Designing a nanobody against a PH domain-containing protein

The target is a PH domain-containing protein from Bilateria: MSSLLTLLFQNQLSGYLLRKFKNSNGWQKLWVVFTNFCLFFYKTHQDDFPLASLPLLGYTVGTPGESDSIHKEYVFKLQFKSHVYYFRAESEYTFERWMEVIKSAASATGRMSLLVPRDPPEMNGN

The starting nanobody, numbered sequentially like the target, is: QVQLQESGGGLVQSGGSLRLSCAASRNIDIFNSMGWYRQAPGNQRELVASILNGGYPAYVDSVKGRFTISRDIAENTVYLQMNSLNPEDTAVYYCKGKEFTPDDDKDYWGKGTQVTVSS

Here is the predicted structure of the unmutated complex.
């Protein structure tokens, strides 16, 4: 039991991804680490301090639609409320691996429903 | 857009404590990270501590165990509790917020608050 939970939390993926960061065709290369259902972003793999993080629970994960005006291969789109992010992998293999990991993390609340309530009963609608 | 205003700086004796506050004019949950930087005269501005989206803190080695970064989303405020201060901590402290957008990264800086540690 605890070994399976340890494996889930130790299921890590890291590598460079390109994040859309400029109007037009700009892409920022970031070292990305997936751990604990979060993405952590670094300038390079040698940096000790992340620039940012993105908790993945509750994100919609997919590929860009026509209205997104993105004409690059291996792009995945993360969306939560008004927050939208585009990431691009450098190969089909890398894209499939990141997509698999991020989709699993985005729905971790559903897979963990037996251990943790899906949405805590919050009376104030926070 | 978002304005950041630091407060809580001042003069304190070595070994003392200060708590810095960074009030944001809007929701701080838009930031993928927030943090504190400091700049002493003649030096470059350097990272001190950051707090990531999800509440994950990080510290440079020189402040680990002495400084604590935290946030209050309801009050749109980030804090830096500074304990066991020494003269090397003397600097202007700046609050920073970073927002990832589909078009660009946006960095928001406060105007800074002076911290002076006397021996």
């Amino acid at each position: 039991m605890s070994s399976l939970l340890t494996l889930l939390f130790q299921n890590q993926l890291s590598g460079y991804l390109l994040r859309k960061f400029k109007n037009s065709n700009g892409w920022q290369k970031l070292w990305v680490v997936f751990t604990n259902f979060c993405l952590f972003f670094y300038k390079t793999h040698q940096d000790d301090f992340p620039l940012a993080s993105l908790p993945l629970l509750g994100y919609t994960v997919g590929t860009p639609g026509e209205s997104d005006s993105i004409h690059k291969e291996y792009v995945f789109k993360l969306q939560f409320k008004s927050h939208v992010y585009y990431f691009r992998a450098e190969s089909e293999y890398t894209f499939e691996r990141w997509m698999e990991v991020i989709k699993s993390a985005a729905s971790a609340t559903g897979r963990m429903s037996l251990l943790v309530p899906r949405d805590p009963p919050e009376m104030n609608g926070n | 857009q978002v304005q950041l205003q630091e407060s809580g700086g001042g003069l304190v004796q070595s070994g003392g404590s200060l708590r810095l506050s960074c009030a944001a004019s809007r929701n701080i949950d838009i930031f993928n990270s927030m943090g504190w930087y400091r700049q002493a005269p003649g030096n470059q501005r350097e990272l001190v501590a950051s707090i990531l989206n999800g509440g994950y803190p990080a510290y440079v080695d020189s402040v680990k165990g002495r400084f604590t970064i935290s946030r209050d989303i309801a009050e749109n405020t980030v804090y830096l509790q500074m304990n066991s201060l020494n003269p090397e901590d003397t600097a202007v402290y700046y609050c920073k917020g970073k927002e990832f957008t589909p078009d660009d990264d946006k960095d928001y800086w406060g105007k800074g608050t002076q911290v002076t540690v006397s021996s």

Every structure and every effect on binding described here is a computed prediction, not a measurement.

The first candidate, A58T/T101L, improves predicted binding and becomes the parent, the design on which further swaps are made. Binder position 58, in CDR2, rests against the target's F49 both before and after. In CDR3, T101 offered a backbone hydrogen bond to the target's R19, whereas leucine lies against R19, L30 and L51. That added nonpolar contact plausibly helps, but the two swaps arrive together, and the pose shifts and rearranges other polar contacts.

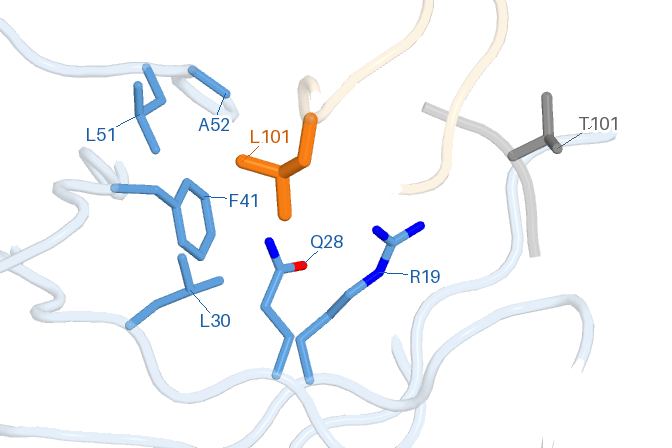
T101L near target R19, L30 and L51, with the old binder laid onto the new pose, the old side chain gray, the new one orange and target residues blue. Dashes in these pictures mark polar contacts in a single prediction; the text goes by what most predictions agree on, which may be fewer bonds.

With G54N/D103T, predicted binding is reduced, so the parent stays. Binder position 54 only grazes the target's P55 either way. T103 gains a hydrogen bond to the target's Q28, but the binder's N53 loses its backbone bond to target S53. A new hydrogen bond does not guarantee a net gain.

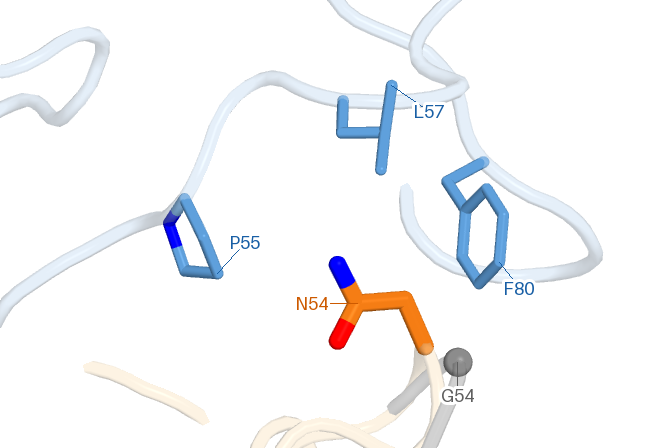
G54N near target P55, L57 and F80, with the old binder laid onto the new pose.

F100V/L101K reduces predicted binding sharply, and the model cannot place the binder reliably. In the parent, CDR3's F100 sits among the target's R19, F41, A52, L54 and Y85. Valine probably fills too little of that space, while lysine would bring a positive charge beside the target's R19 and its leucines. Either could be responsible.

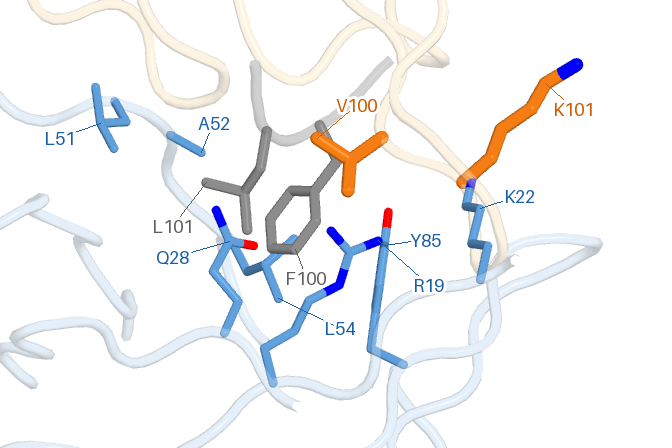
F100V/L101K near target R19, L51 and Y85, with the variant laid onto the parent's pose.

Predicted binding is reduced by T58I/P102W, which leaves the pose uncertain. The parent's T58 touches target F49, and its P102 touches target L51. Both replacements are bulkier, and removing proline also loosens the CDR3 backbone, so crowding or a changed loop shape may be the cause.

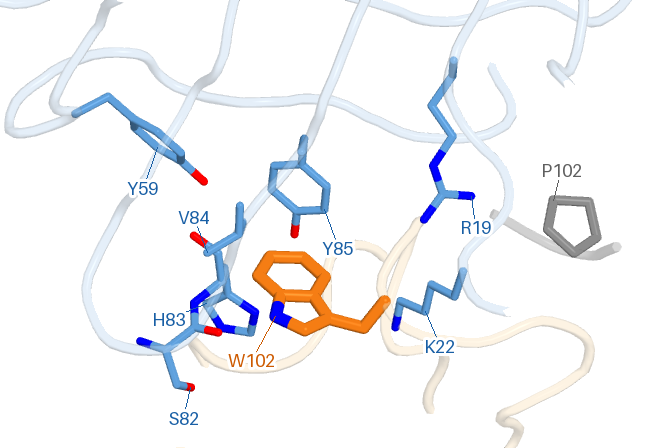
P102W near target H83, V84 and Y85, with the variant laid onto the parent's pose.

L101A on its own greatly reduces predicted binding, and no dependable pose emerges. Alanine is too short to reproduce leucine's contacts with the target's R19, L30 and L51. This single swap shows that the leucine matters in this parent, probably by covering that patch.

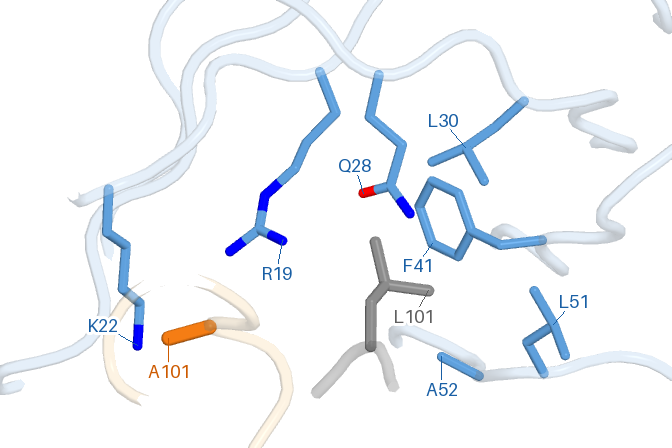
L101A near target R19, L30 and L51, with the variant laid onto the parent's pose.

Next comes D29H/I30V, in CDR1, and predicted binding is reduced. The parent's D29 only brushes the target's K81 and H83, and its I30 brushes H83. The variant's placement is uncertain, and such faint contacts do little to explain the loss.

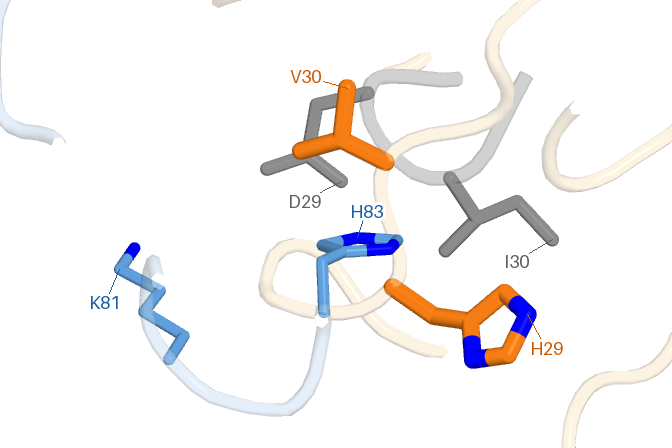
D29H/I30V with target K81 and H83.

For G54N/E99R, predicted binding is much reduced, again without a trustworthy pose. The parent's G54 hardly meets the target, but E99, in CDR3, forms a salt bridge with target K22. Arginine would turn that attraction into repulsion, making it the likelier cause, though it is not tested alone.

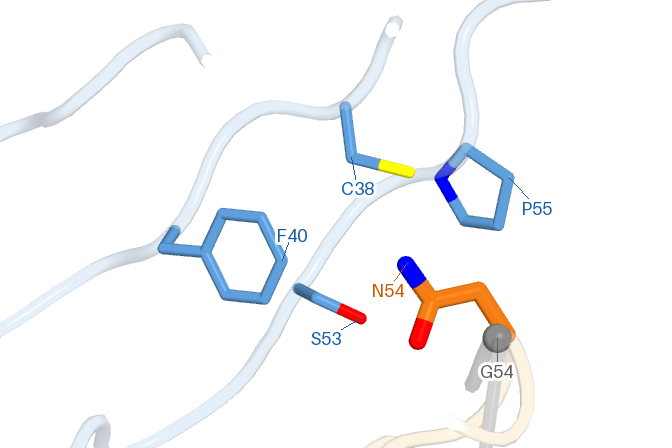
G54N with target C38, F40, S53 and P55.

The single swap N53I improves predicted binding and is carried forward. In CDR2, asparagine lay against the target's P55 and made a backbone hydrogen bond to S53. Isoleucine keeps only the P55 contact. A hydrocarbon side chain likely suits proline's nonpolar ring well enough to outweigh the lost bond.

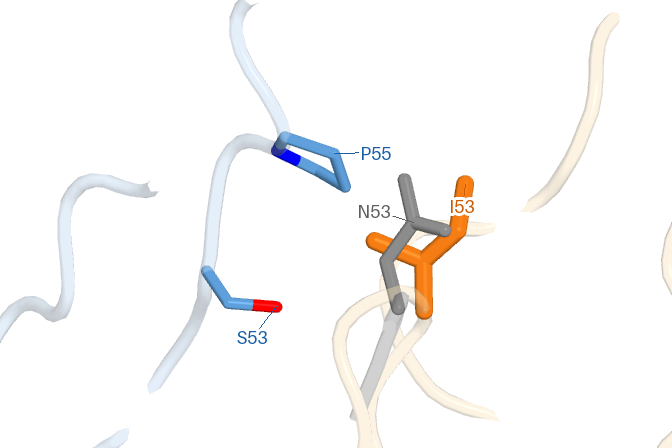
N53I with target S53 and P55.

Y56F leaves predicted binding essentially unchanged and is not adopted. This CDR2 ring goes from touching the target's F40 and P50 to touching F49 and P50. Its neighbors are nonpolar in both cases, so the tyrosine hydroxyl appears dispensable.

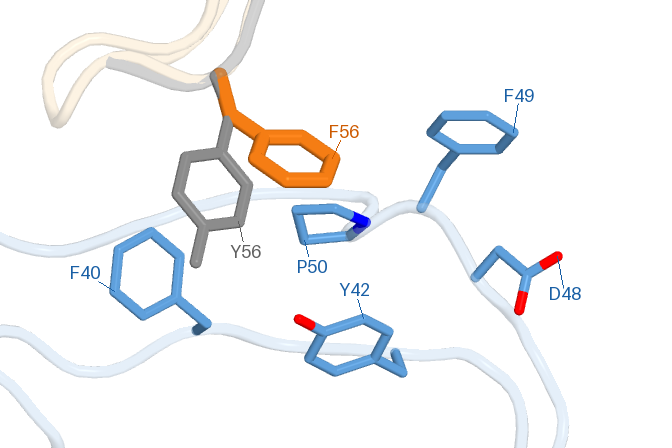
Y56F with target F40, F49 and P50.

Predicted binding is about the same with M34V, and the parent is retained. Neither side chain at this CDR1 position makes lasting contact with the target, consistent with a neutral result.

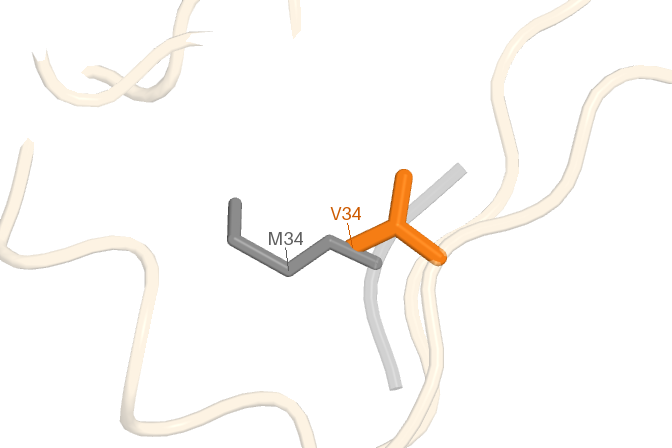
M34V, with no target residue close enough to be drawn.

G54N/P57I brings improved predicted binding and becomes the parent. In CDR2, G54 made only a backbone hydrogen bond to the target's S53. Asparagine also bonds to S53, and nestles against C38, F40 and P55. Binder position 57 stays off the target, though replacing its proline could let the loop adjust. G54N also appeared in two losing pairs, so its value may depend on neighbors such as I53 and I57.

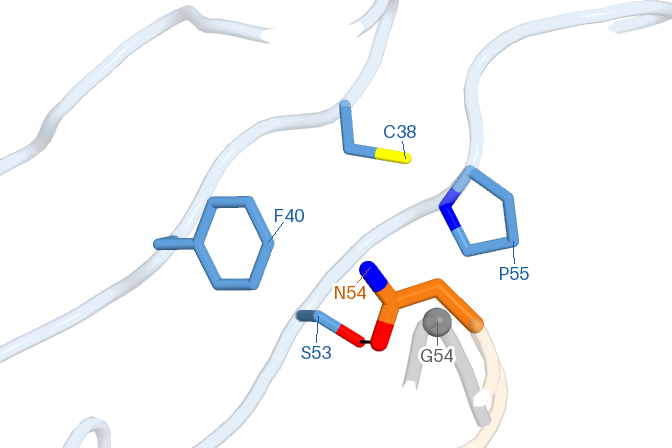
G54N with target C38, F40, S53 and P55.

Y56F/K98L improves predicted binding, and both swaps are kept. The ring at binder position 56 stays against the target's F40 and P50. In CDR3, K98 skimmed target L51, while leucine has no steady contact here. The pose shifts, and CDR3 gives up contacts with target A52, Q28 and K22, so the contacts do not explain the gain. Since Y56F was neutral in an earlier parent, removing a charge near L51 is a tentative explanation.

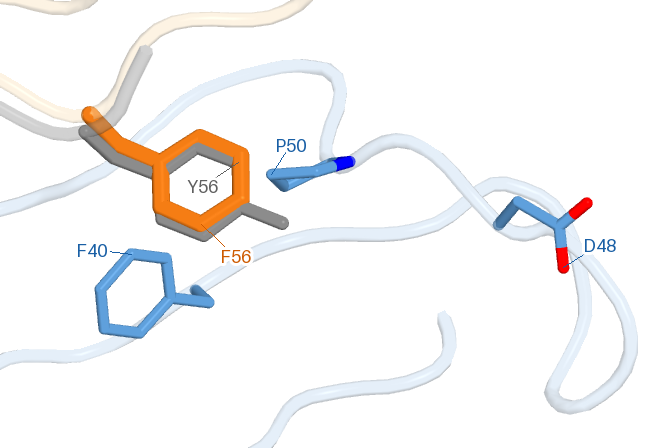
Y56F with target F40, D48 and P50.

Predicted binding is improved by the CDR3 pair D104E/D107E, giving a new parent. D104 merely leaned on the target's K22, whereas E104 forms a salt bridge with it and a backbone hydrogen bond to R19. The binder's D103 also settles against K22, while position 107 stays clear of the target. Glutamate's extra reach is the probable benefit, although the swaps are not separated.

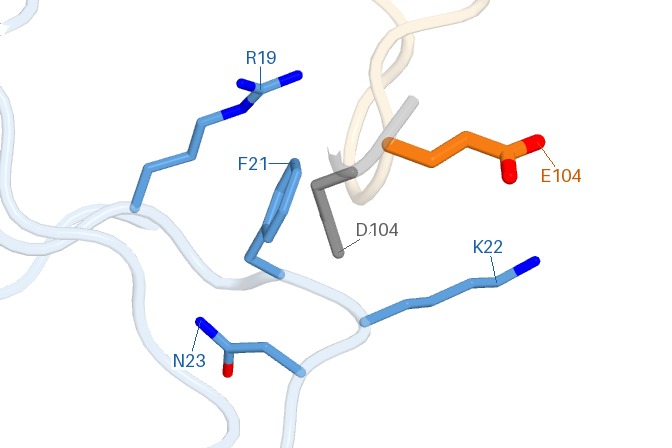
D104E with target R19, F21, K22 and N23.

T58S/L101N reduces predicted binding, so it is set aside. Binder position 58 still meets target F49, and position 101 keeps its backbone hydrogen bond to target R19, leaving no clear explanation in the contacts. Both swaps remove nonpolar surface, which may matter.

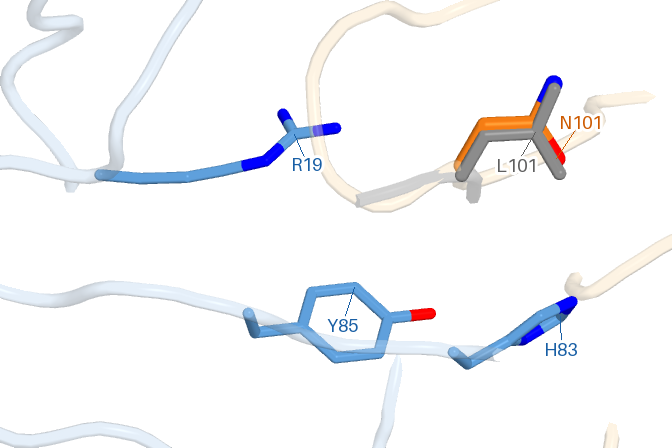
L101N with target R19, H83 and Y85.

With L52F/F100Q, predicted binding is strongly reduced, and the binder adopts a different pose. In CDR2, L52 fitted against the target's F40, P50 and A52, while phenylalanine reaches only P55. Binder Q100 hydrogen-bonds to target R19 and touches K22, abandoning F41, L51, A52, L54 and Y85. Disturbing two hydrophobic anchors probably explains the loss, though their shares are unknown.

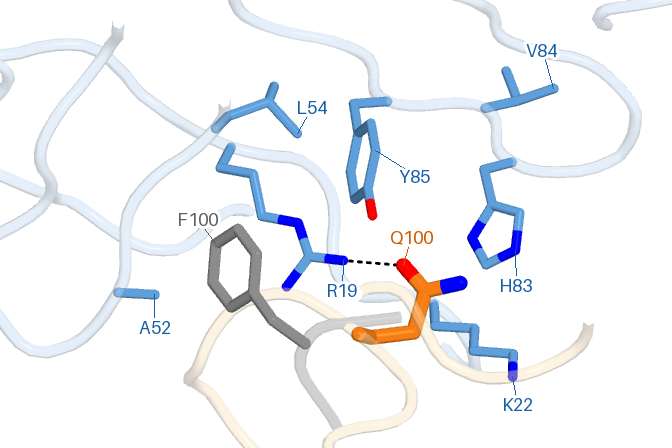
F100Q with target R19, K22, A52, L54 and Y85.

D29R/S33D, in CDR1, leaves predicted binding far below the parent's, with no reliable placement. The parent's D29 has no persistent target contact, and its S33 just grazes target L51. Placing a charged aspartate by that leucine could be costly, but the contacts cannot settle the matter.

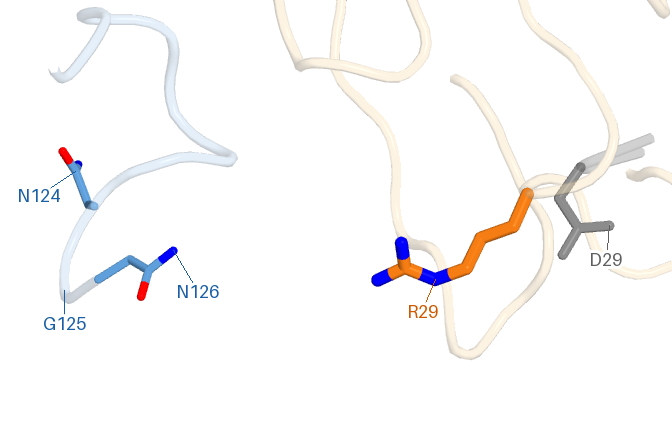
D29R with target N124, G125 and N126.

The best design overall is therefore the parent produced by D104E/D107E. It carries N53I/G54N/Y56F/P57I/A58T/K98L/T101L/D104E/D107E, its interface is confidently modelled, and its predicted binding is greatly improved over the start.

Its sequence is: QVQLQESGGGLVQSGGSLRLSCAASRNIDIFNSMGWYRQAPGNQRELVASILINGFITYVDSVKGRFTISRDIAENTVYLQMNSLNPEDTAVYYCKGLEFLPDEDKEYWGKGTQVTVSS

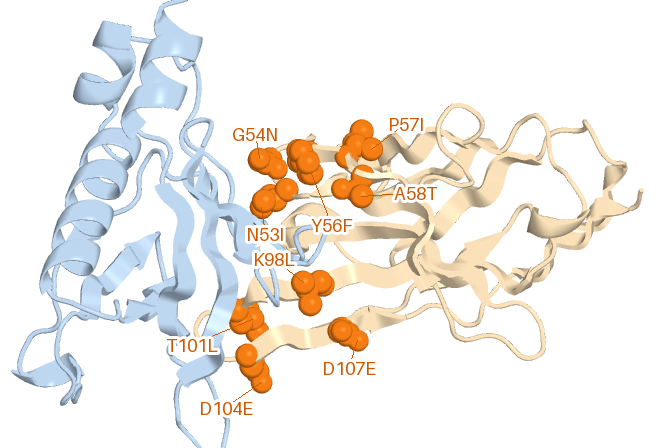
The whole final complex, with the target pale blue, the binder pale orange and side chains that differ from the start as orange spheres.

The predictions favor a binder that covers this target's hydrophobic strands and meets its basic edge with acidic residues. In CDR3, they favor an aromatic F100 among target R19, F41, L51, A52, L54 and Y85, supported by L98 against target L51, leucine at 101, and P102 against target H83, V84 and Y85. The acidic E104 and D105 pair with target K22 and R19, respectively.

In CDR2, the predictions favor nonpolar side chains: L52 and an aromatic ring at 56 against target F40 and P50, and I53 against target P55. The framework's L47 joins T58 at target F49. Asparagines at binder positions 32 and 54 supply hydrogen bonds to target S53.

The clearest thing to avoid is trimming binder L101 to alanine. Evidence from paired swaps also argues against small or polar residues at binder position 100, polar ones at 101, extra bulk at 52, 58 or 102, positive charge facing target R19 and K22, and charge changes in CDR1.